# Interface edits in a minibinder against a Myxococcia PNPLA domain-containing protein

The binder covers a largely nonpolar, mostly helical surface on a PNPLA domain-containing protein from Myxococcia. Small alanine side chains lie there among phenylalanines, tryptophans and branched aliphatic residues. The target sequence may represent a single domain of the protein, and the design is a minibinder of 88 residues.

Target sequence: MRFRNAIFAGGGSRCFWQIGFWEGAKESGLDLQSSVKFVGSTSAGCAMATAAVLDRAQDALSIFQAFTHENPKNIHWWNLHPFRQGSLFPHARMYREALGEFIGCEDLATIQRSSVHFLMSGYPRWLRGAAGSAAALAIYAFETAVRGDPLHPKWPTKFGFTPLIGRAADCQTLQDYIDMVLAASCVPPILPEGRFQNRKVLDGGLIENIPVRLAADQPGQTLVLASRQYDYELPSTDRVTWVQPSRRIKIDKFDYANPDGLQETFELGLRDGREFGRSCAAGDEAYSSAQ

Starting binder sequence: GEEKKETLRQQLKELKKMLKSSDLSPKFKKAIESLIALVEIFLSASDDDSGFFDGSDDEPFLFLVELILDFIDKFYQGDDDSFFFFSF

Predicted complex (target, then binder):
């Protein structure tokens, strides 16, 4: 089986499973980097997709572990006193710094050749700014509470939130690219709202956490990398293969204080990717339907 | 207009009453709190004099009113499983 397209789901720190999977598949003879020509991504999946297309899974892991090793808590409550703004939640700074350490200016062309795309959420015309962000969180929380665990939220678009698509091809500098990756991951208050094309934006998970639709018009086989297990069967088809972790990932999405948890998550991905690559070499279609 | 805002105000009042019920499951409590927050945001935005709920932007308001009605009905049916059958 040869994949032309890859989709990287959002999921925060759990997305380290995705680059472990990418690396493990390669070790088993399924070189996704060489075959994949289109990438769609949401949230932290955007950063993992970047590491994957640059063949830097280990570098990304090591760099992020170094930052998490130096960060003992995810909430810096004692930094709430006068106007130490970005210090309550360290996530945005750590994320930006980690991206800047594993991506160089020369890498932008490679990223662009893999046609990397990012899903973001645009605000409705009738509600923007802090009120719009609060509404987005409330709508999402309500839907999640009453609809169980749907694969994609349905109600934010009913309130006028819209998909916006960022493209690596539209970036002129590395800084443009890093700004776009961060904009795609904005979940206030933990990660401040971003800007894209002079618009305030939110994390694309509000629209579609696993942005399979980005590859809908692409030829060839699509591999979809989830970031957690689902209690229901994922909708694989003859052209779209969904893969999820073989067991529950213990680290939380916004856990930036757990380097051992990142390692364990990556190693689970590595094992799952090796098994998937071996199964693809055997021509076993059962993998696509069972995952 | 003002009739639509009054409908939301009455729904908000009912949601706050429901939140005070004893023995709410964490699922119901989370759902009610989220919906109260959303209604309060809508009402606050409509009071801003920015032209916010003019006739051209009715759809989010009407959807919210219908969503709240359906939620309240399902809540009084008394079964967590009924939430999985929202018609939206």
């Amino acid at each position: 089986m040869r994949f032309r397209n890859a989709i990287f789901a959002g999921g925060g720190s759990r997305c380290f499973w995705q680059i472990g999977f990418w690396e493990g598949a390669k070790e088993s003879g399924l070189d996704l980097q060489s075959s994949v020509k289109f990438v769609g991504s949401t949230s932290a999946g955007c950063a993992m997709a970047t590491a994957a297309v640059l063949d830097r899974a280990q570098d990304a892991l090591s760099i992020f572990q170094a930052f998490t090793h130096e960060n003992p808590k995810n909430i810096h409550w004692w930094n709430l006193h006068p106007f130490r703004q970005g210090s309550l939640f360290p996530h945005a700074r750590m994320y930006r710094e980690a991206l800047g350490e594993f991506i160089g200016c020369e890498d932008l062309a490679t990223i662009q050749r893999s046609s990397v795309h990012f899903l973001m959420s645009g605000y409705p015309r009738w509600l923007r700014g802090a009120a719009g962000s609060a509404a987005a969180l409330a709508i999402y929380a309500f839907e999640t509470a009453v609809r169980g665990d749907p694969l994609h939220p349905k109600w934010p678009t009913k309130f006028g939130f819209t998909p916006l698509i960022g493209r690596a091809a539209d970036c002129q500098t590395l800084q443009d690219y890093i700004d776009m990756v961060l904009a795609a991951s904005c979940v206030p208050p933990i990660l401040p709202e971003g800007r894209f094309q002079n618009r305030k934006v939110l994390d694309g998970g509000l629209i579609e956490n696993i942005p399979v639709r980005l590859a809908a018009d692409q030829p060839g086989q699509t591999l979809v990398l989830a970031s957690r297990q689902y209690d229901y069967e994922l909708p694989s088809t003859d052209r779209v293969t969904w893969v999820q972790p073989s067991r529950r990932i213990k680290i939380d999405k916004f856990d930036y204080a757990n380097p051992d948890g990142l390692q364990e998550t990556f190693e689970l991905g590595l094992r799952d990717g090796r098994e998937f690559g071996r199964s693809c070499a055997a021509g076993d279609e059962a993998y696509s339907s069972a995952q | 207009g003002e009739e639509k805002k009054e409908t939301l105000r009455q729904q908000l009042k009912e949601l706050k009453k429901m939140l005070k019920s004893s023995d709410l499951s964490p699922k119901f409590k989370k759902a009610i709190e989220s919906l109260i927050a959303l209604v309060e945001i809508f009402l606050s935005a409509s009071d801003d004099d920015s032209g916010f709920f003019d006739g051209s932007d009715d759809e989010p308001f009407l959807f919210l009113v219908e969503l709240i009605l359906d939620f309240i009905d399902k809540f009084y049916q008394g079964d967590d499983d009924s939430f999985f059958f929202f018609s939206f």

All structures and outcomes described here come from computation, and none is measured.

In the starting model, binder helix 2 runs along the target, with A31, S34 and L35 against target F142, and L38 and I41 over the alanine-rich stretch from target A134 to I139. Binder helix 3 adds L67 and F71 around target F142, while its P60, F63 and L64 gather around target F159. Each mutant is built on and compared with the current lead, the best design so far. Edits are always in the binder, and every residue numbered above 88 belongs to the target.

## 1. K27R and F42L

Applied to the starting binder, K27R and F42L together are predicted to benefit binding. In helix 2, K27 rests against target A145, whereas R27 hydrogen-bonds to the backbone of target A145 and V146. Arginine's guanidinium group is well suited to the carbonyls exposed near a helix end. Farther along helix 2, L42 keeps the phenylalanine's contact with target W126 but gives up target F159, as does binder L38.

A binder loop also engages: the backbones of D47 and D49 hydrogen-bond to target R128, and that of G51 to target W126. The new bonds plausibly outweigh the lost packing, although neither edit can be credited alone. This mutant becomes the current lead.

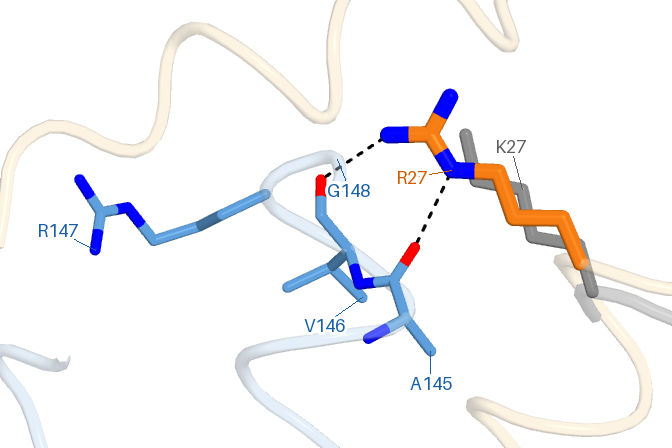
K27R is shown near target A145, V146, R147 and G148, with the old side chain in gray, the new one in orange and the target residues in blue. Dashes in these pictures mark polar contacts in a single prediction; some don't hold up in repeat predictions, and the text doesn't count them.

## 2. S56D and F86L

With the current lead as the baseline, S56D and F86L leave predicted affinity about level. Loop position 56 makes no lasting contact with the target as either serine or aspartate. In the loop near the C-terminus, L86 lies against target V146 and W155 just as F86 does, suggesting that this contact does not require an aromatic ring. Neither edit is carried forward.

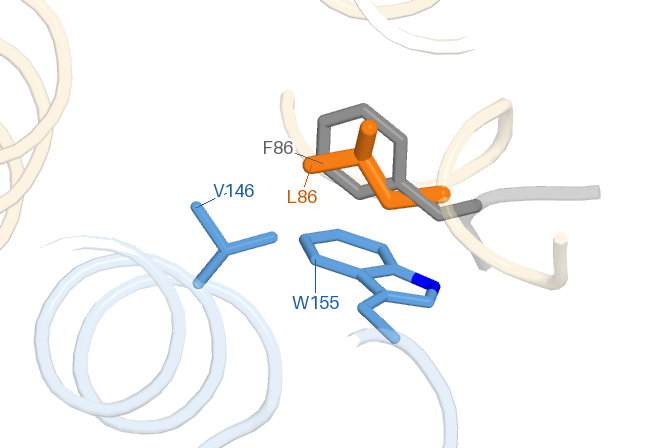
F86L is shown with target V146 and W155.

## 3. S56D and F84A

The binder bearing S56D and F84A is expected to hold the target about as well as the current lead. Position 56 again stays out of the interface. F84, in helix 4, only grazes target V146 and G148, and alanine drops these marginal contacts, so the ring appears to contribute little in this design. The current lead is unchanged.

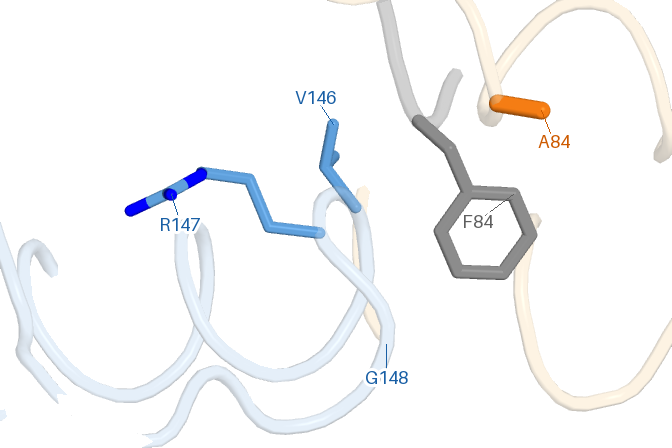
F84A is shown with target V146, R147 and G148.

## 4. S34A, F75V and F84A

When S34A, F75V and F84A are made together, modelled binding stays about where it is. In helix 2, A34 sits against target A141 and F142 as the serine does, which suggests that a small side chain suffices without a hydroxyl. Position 75 in helix 3 has no stable target contact before or after, and A84 again loses only a glancing one. The edits are not retained.

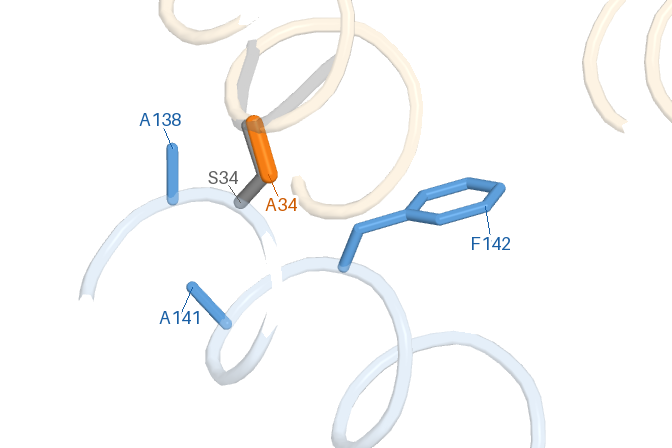
S34A is shown with target A138, A141 and F142.

## 5. R27W, L38I and I41M

The mutant carrying R27W, L38I and I41M is flagged with a large drop in predicted affinity. All three edits lie in helix 2. W27 leans on target V146 but loses the arginine's hydrogen bonds to the target backbone. I38 exchanges target A135 for F142, and M41 no longer reaches target A131.

Unedited positions suffer too: binder A31 leaves target F142, S34 leaves target A141, and F71 leaves target V146. The loss of a polar anchor and the altered side-chain shapes may together reseat the helix, but their effects cannot be separated. The current lead stands.

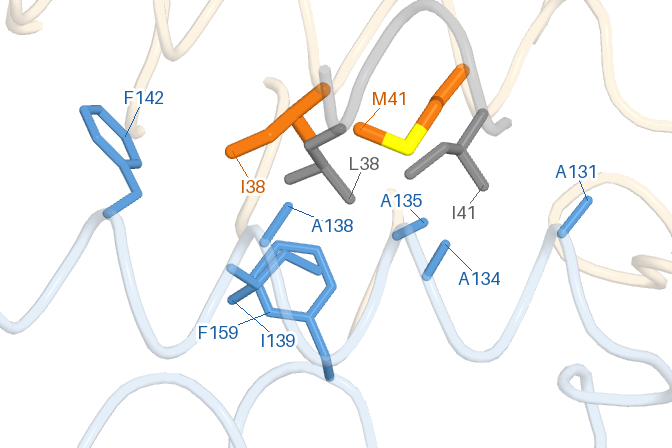
L38I and I41M are shown with target A131, A134, A135, A138, I139 and F142.

## 6. A31W, D48Q and P60W

For A31W, D48Q and P60W, computed affinity worsens sharply. In the current lead, A31 of helix 2 meets target F142, P60 of helix 3 meets target W126 and F159, and loop residue D48 brushes target R128. The mutant cannot be placed reliably on the target, so its contacts are unknown. Crowding is a reasonable inference, since tryptophans replace compact residues within the interface. The edits are discarded.

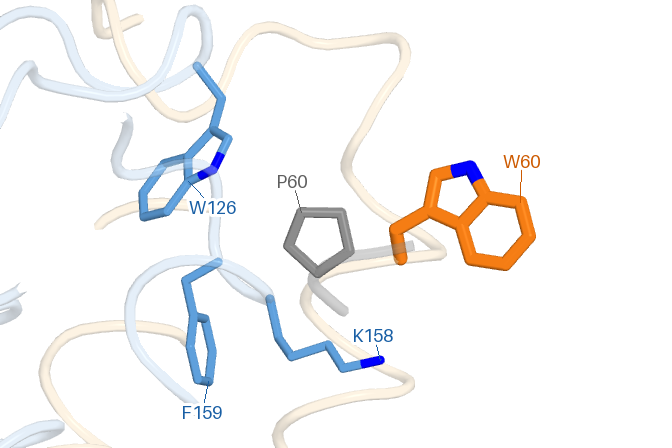
P60W is shown with target W126, K158 and F159, with the mutant overlaid on the current lead's pose.

## 7. L35Y and F63Y

Applied to the current lead, L35Y and F63Y are predicted to be highly detrimental to binding. Before the edits, L35 in helix 2 contacts target F142, and F63 in helix 3 lies against target W155, K158 and F159. No dependable bound arrangement emerges afterward. Both tyrosines bring a hydroxyl into largely nonpolar packing, and Y35 also adds bulk, so either could be responsible. Neither is kept.

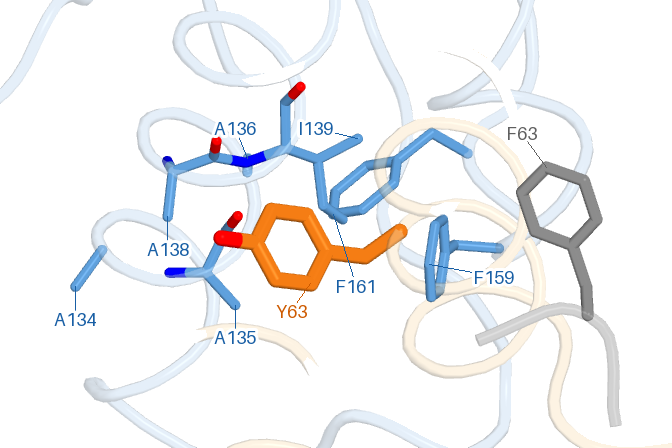
F63Y is overlaid on the current lead's pose, with target residues including A135, A138, I139, F159 and F161.

## 8. A31M, Y76N and F86L

Relative to the current lead, A31M, Y76N and F86L greatly lower predicted affinity. M31 keeps target F142 and extends to A145 and V146, while L86 loses target V146 and only skims W155. Position 76, in helix 3, has no persistent target contact in either form.

Farther away, binder I41 loses target A131, and the backbone hydrogen bonds from D47 and D49 to target R128 disappear. The longer methionine may prop the interface apart despite touching more of the target, and Y76N could affect the binder's own fold. The current lead is retained.

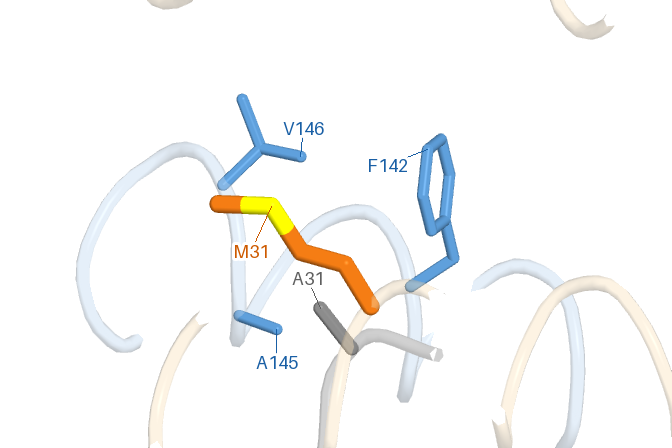
A31M is shown with target F142, A145 and V146.

## 9. L42N, S50T and F83V

The binder bearing L42N, S50T and F83V is expected to hold the target far less well than the current lead. Beforehand, L42 in helix 2 contacts target W126, loop residue S50 makes a backbone hydrogen bond to target R128, and F83 in helix 4 contacts target V146. The mutant yields no trustworthy model of the complex. Polar asparagine is plausibly a poor substitute for leucine against a tryptophan, although the branched threonine could distort the loop and valine has less reach than phenylalanine. None of these edits is carried forward.

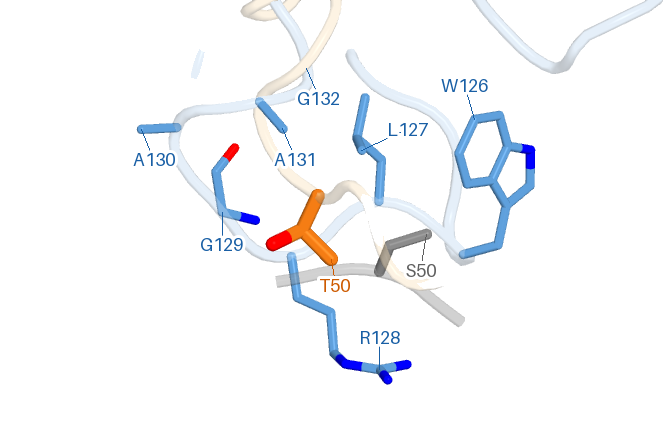
S50T is overlaid on the current lead's pose beside target residues W126 through G132.

## 10. L35F, F84I and F86L

When L35F, F84I and F86L are introduced, modelled binding falls steeply. The contacts at stake are those of L35 with target F142, of F86 with target V146 and W155, and the faint ones of F84 with target V146 and G148. The mutant's placement is too uncertain to show what replaces them. Suspicion falls on L35F, because F86L and an alanine at 84 both occur in neutral mutants, whereas mutant 7 also places a ring at 35. The edit is not isolated, however. The current lead remains.

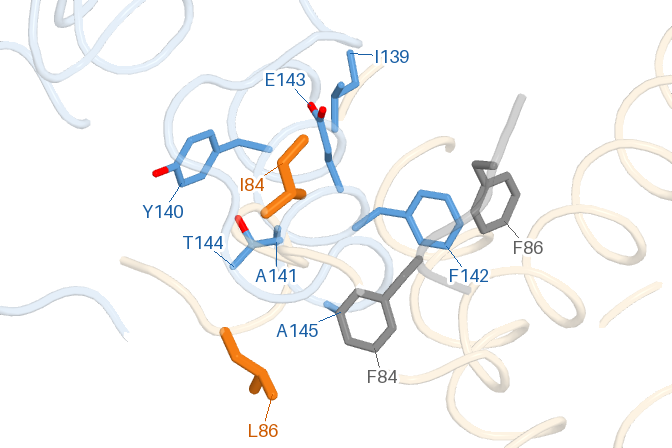
F86L and F84I are overlaid on the current lead's pose, with target residues I139 through A145.

## 11. S21D and F75V

The mutant carrying S21D and F75V registers a large decrease in predicted affinity. Neither loop position 21 nor position 75 in helix 3 steadily touches the target, before or after, so the contacts do not explain the result. F75V is tolerated in mutant 4, which points tentatively to S21D or to the combination. Both edits are set aside.

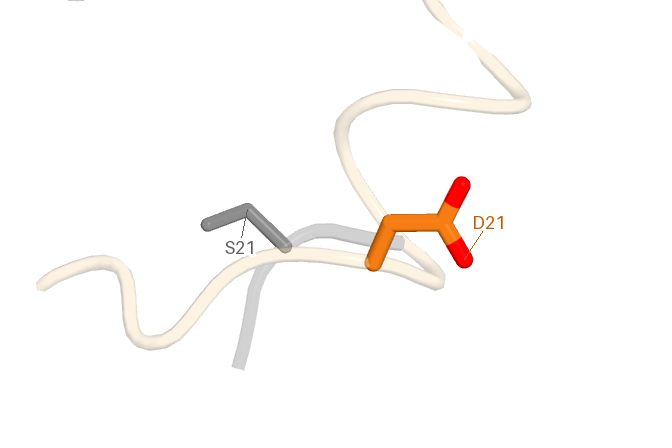
S21D is shown with the earlier binder overlaid on the mutant's pose and no target residue near enough to draw.

## 12. A31M and F86L

For A31M with F86L, computed affinity worsens. M31 contacts target A145 and V146 in place of F142, L86 has no lasting hold on the target, and binder F71 and F83 both lose target V146. Since F86L is tolerated in mutant 2, methionine is the likelier cause, perhaps by displacing other binder residues from target V146. The decline is milder than in mutant 8, which differs only by Y76N, suggesting that Y76N carries an additional cost there. The current lead is unchanged.

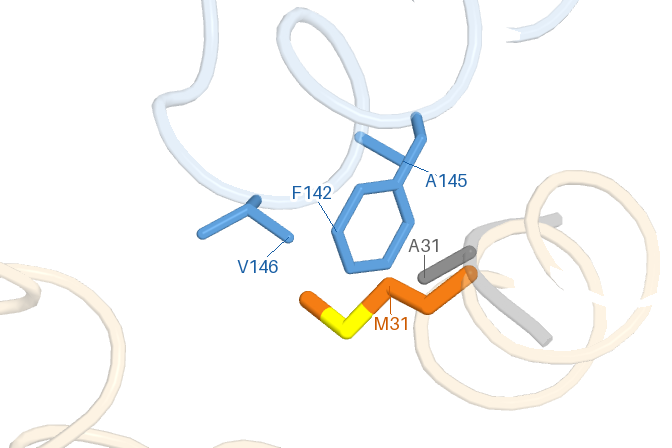
A31M is shown beside target F142, A145 and V146.

## 13. G51N, F83L and F86L

Applied to the current lead, G51N, F83L and F86L are predicted to benefit binding. In the loop, N51 preserves the glycine's backbone-to-backbone hydrogen bond with target W126 and now also packs against that residue. Nearby, binder D49 gains packing against target R128 and A131. L83 in helix 4 retains only a light touch on target V146, while L86 maintains the contacts with target V146 and W155.

A closer fit of the loop is a plausible source of the gain, though no mutant tests G51N alone. All three edits are carried forward in the new current lead.

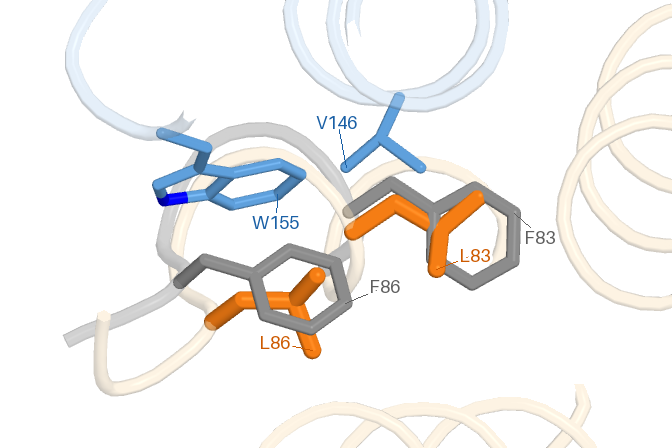
F86L and F83L are shown with target V146 and W155.

## 14. L35E and F84Y

With this current lead as the baseline, L35E and F84Y greatly reduce predicted affinity. Before the edits, L35 contacts target F142, and F84 now rests on target R147. The mutant has no reliably defined position on the target. Burying a charged glutamate against a phenylalanine would be costly, and the result fits a preference for leucine at 35, although a contribution from Y84 cannot be excluded. Neither edit is adopted.

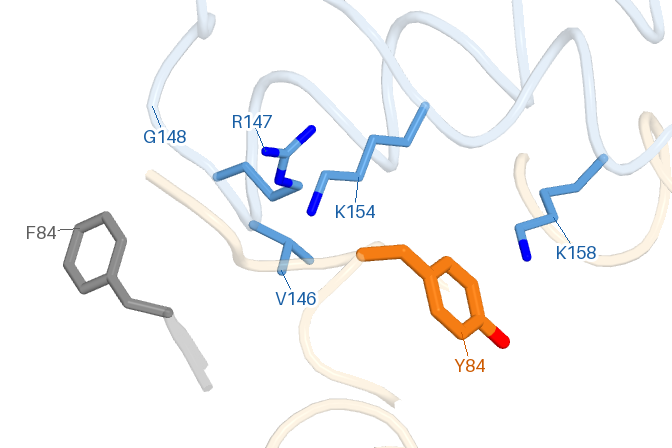
F84Y is overlaid on the current lead's pose, with target V146, R147, G148, K154 and K158.

## 15. A31M and F85D

The binder bearing A31M and F85D is expected to bind far more weakly than the current lead. M31 spreads from target F142 onto A145 and V146, while binder D49 loses its packing against target R128 and A131. Position 85 in helix 4 makes no stable target contact as either residue, though aspartate could destabilize that helix. As in mutant 8, added bulk at 31 accompanies losses at the loop, consistent with a shift in how the binder sits. The edits are not kept.

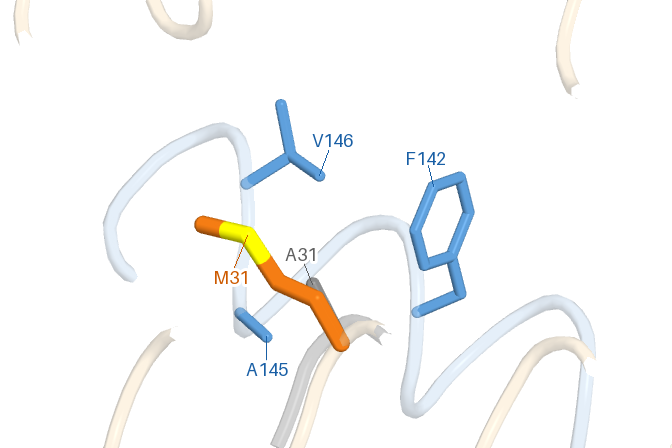
A31M is shown together with target F142, A145 and V146.

## Final design and target preferences

The best design overall is mutant 13, which differs from the start by K27R, F42L, G51N, F83L and F86L. Its predicted binding is far better than that of the starting binder, and its interface is modelled with confidence.

Final binder sequence: GEEKKETLRQQLKELKKMLKSSDLSPRFKKAIESLIALVEILLSASDDDSNFFDGSDDEPFLFLVELILDFIDKFYQGDDDSLFFLSF

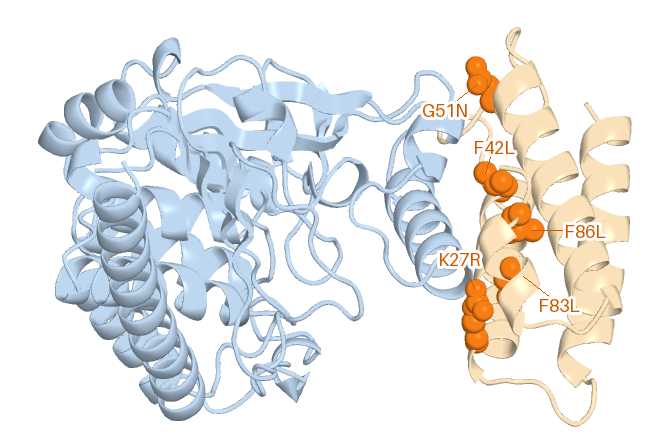
The whole final complex is shown with the target in pale blue, the binder in pale orange and the side chains that differ from the start as orange spheres.

The predictions favor a closely fitted nonpolar center. Target F142 is best met by a small alanine at binder position 31, serine or alanine at 34 and leucine at 35, supported by L67 and F71. Aliphatic L38 and I41 cover the target's alanine-rich stretch, while binder L42, F52, P60, F63 and L64 cover the aromatic surface formed by target W126, W155 and F159. Either leucine or phenylalanine can serve at binder position 86, against target V146 and W155.

At the edges, the predictions favor hydrogen bonds: arginine at binder position 27 for the backbone of target A145 and V146, and a loop from binder D47 to N51 whose backbone engages target W126 and R128. They disfavor designs with bulky residues at 31 or 60, aromatic or charged residues at 35, a polar residue at 42 or tryptophan at 27, although each of these preferences is inferred from mutants that carry more than one edit.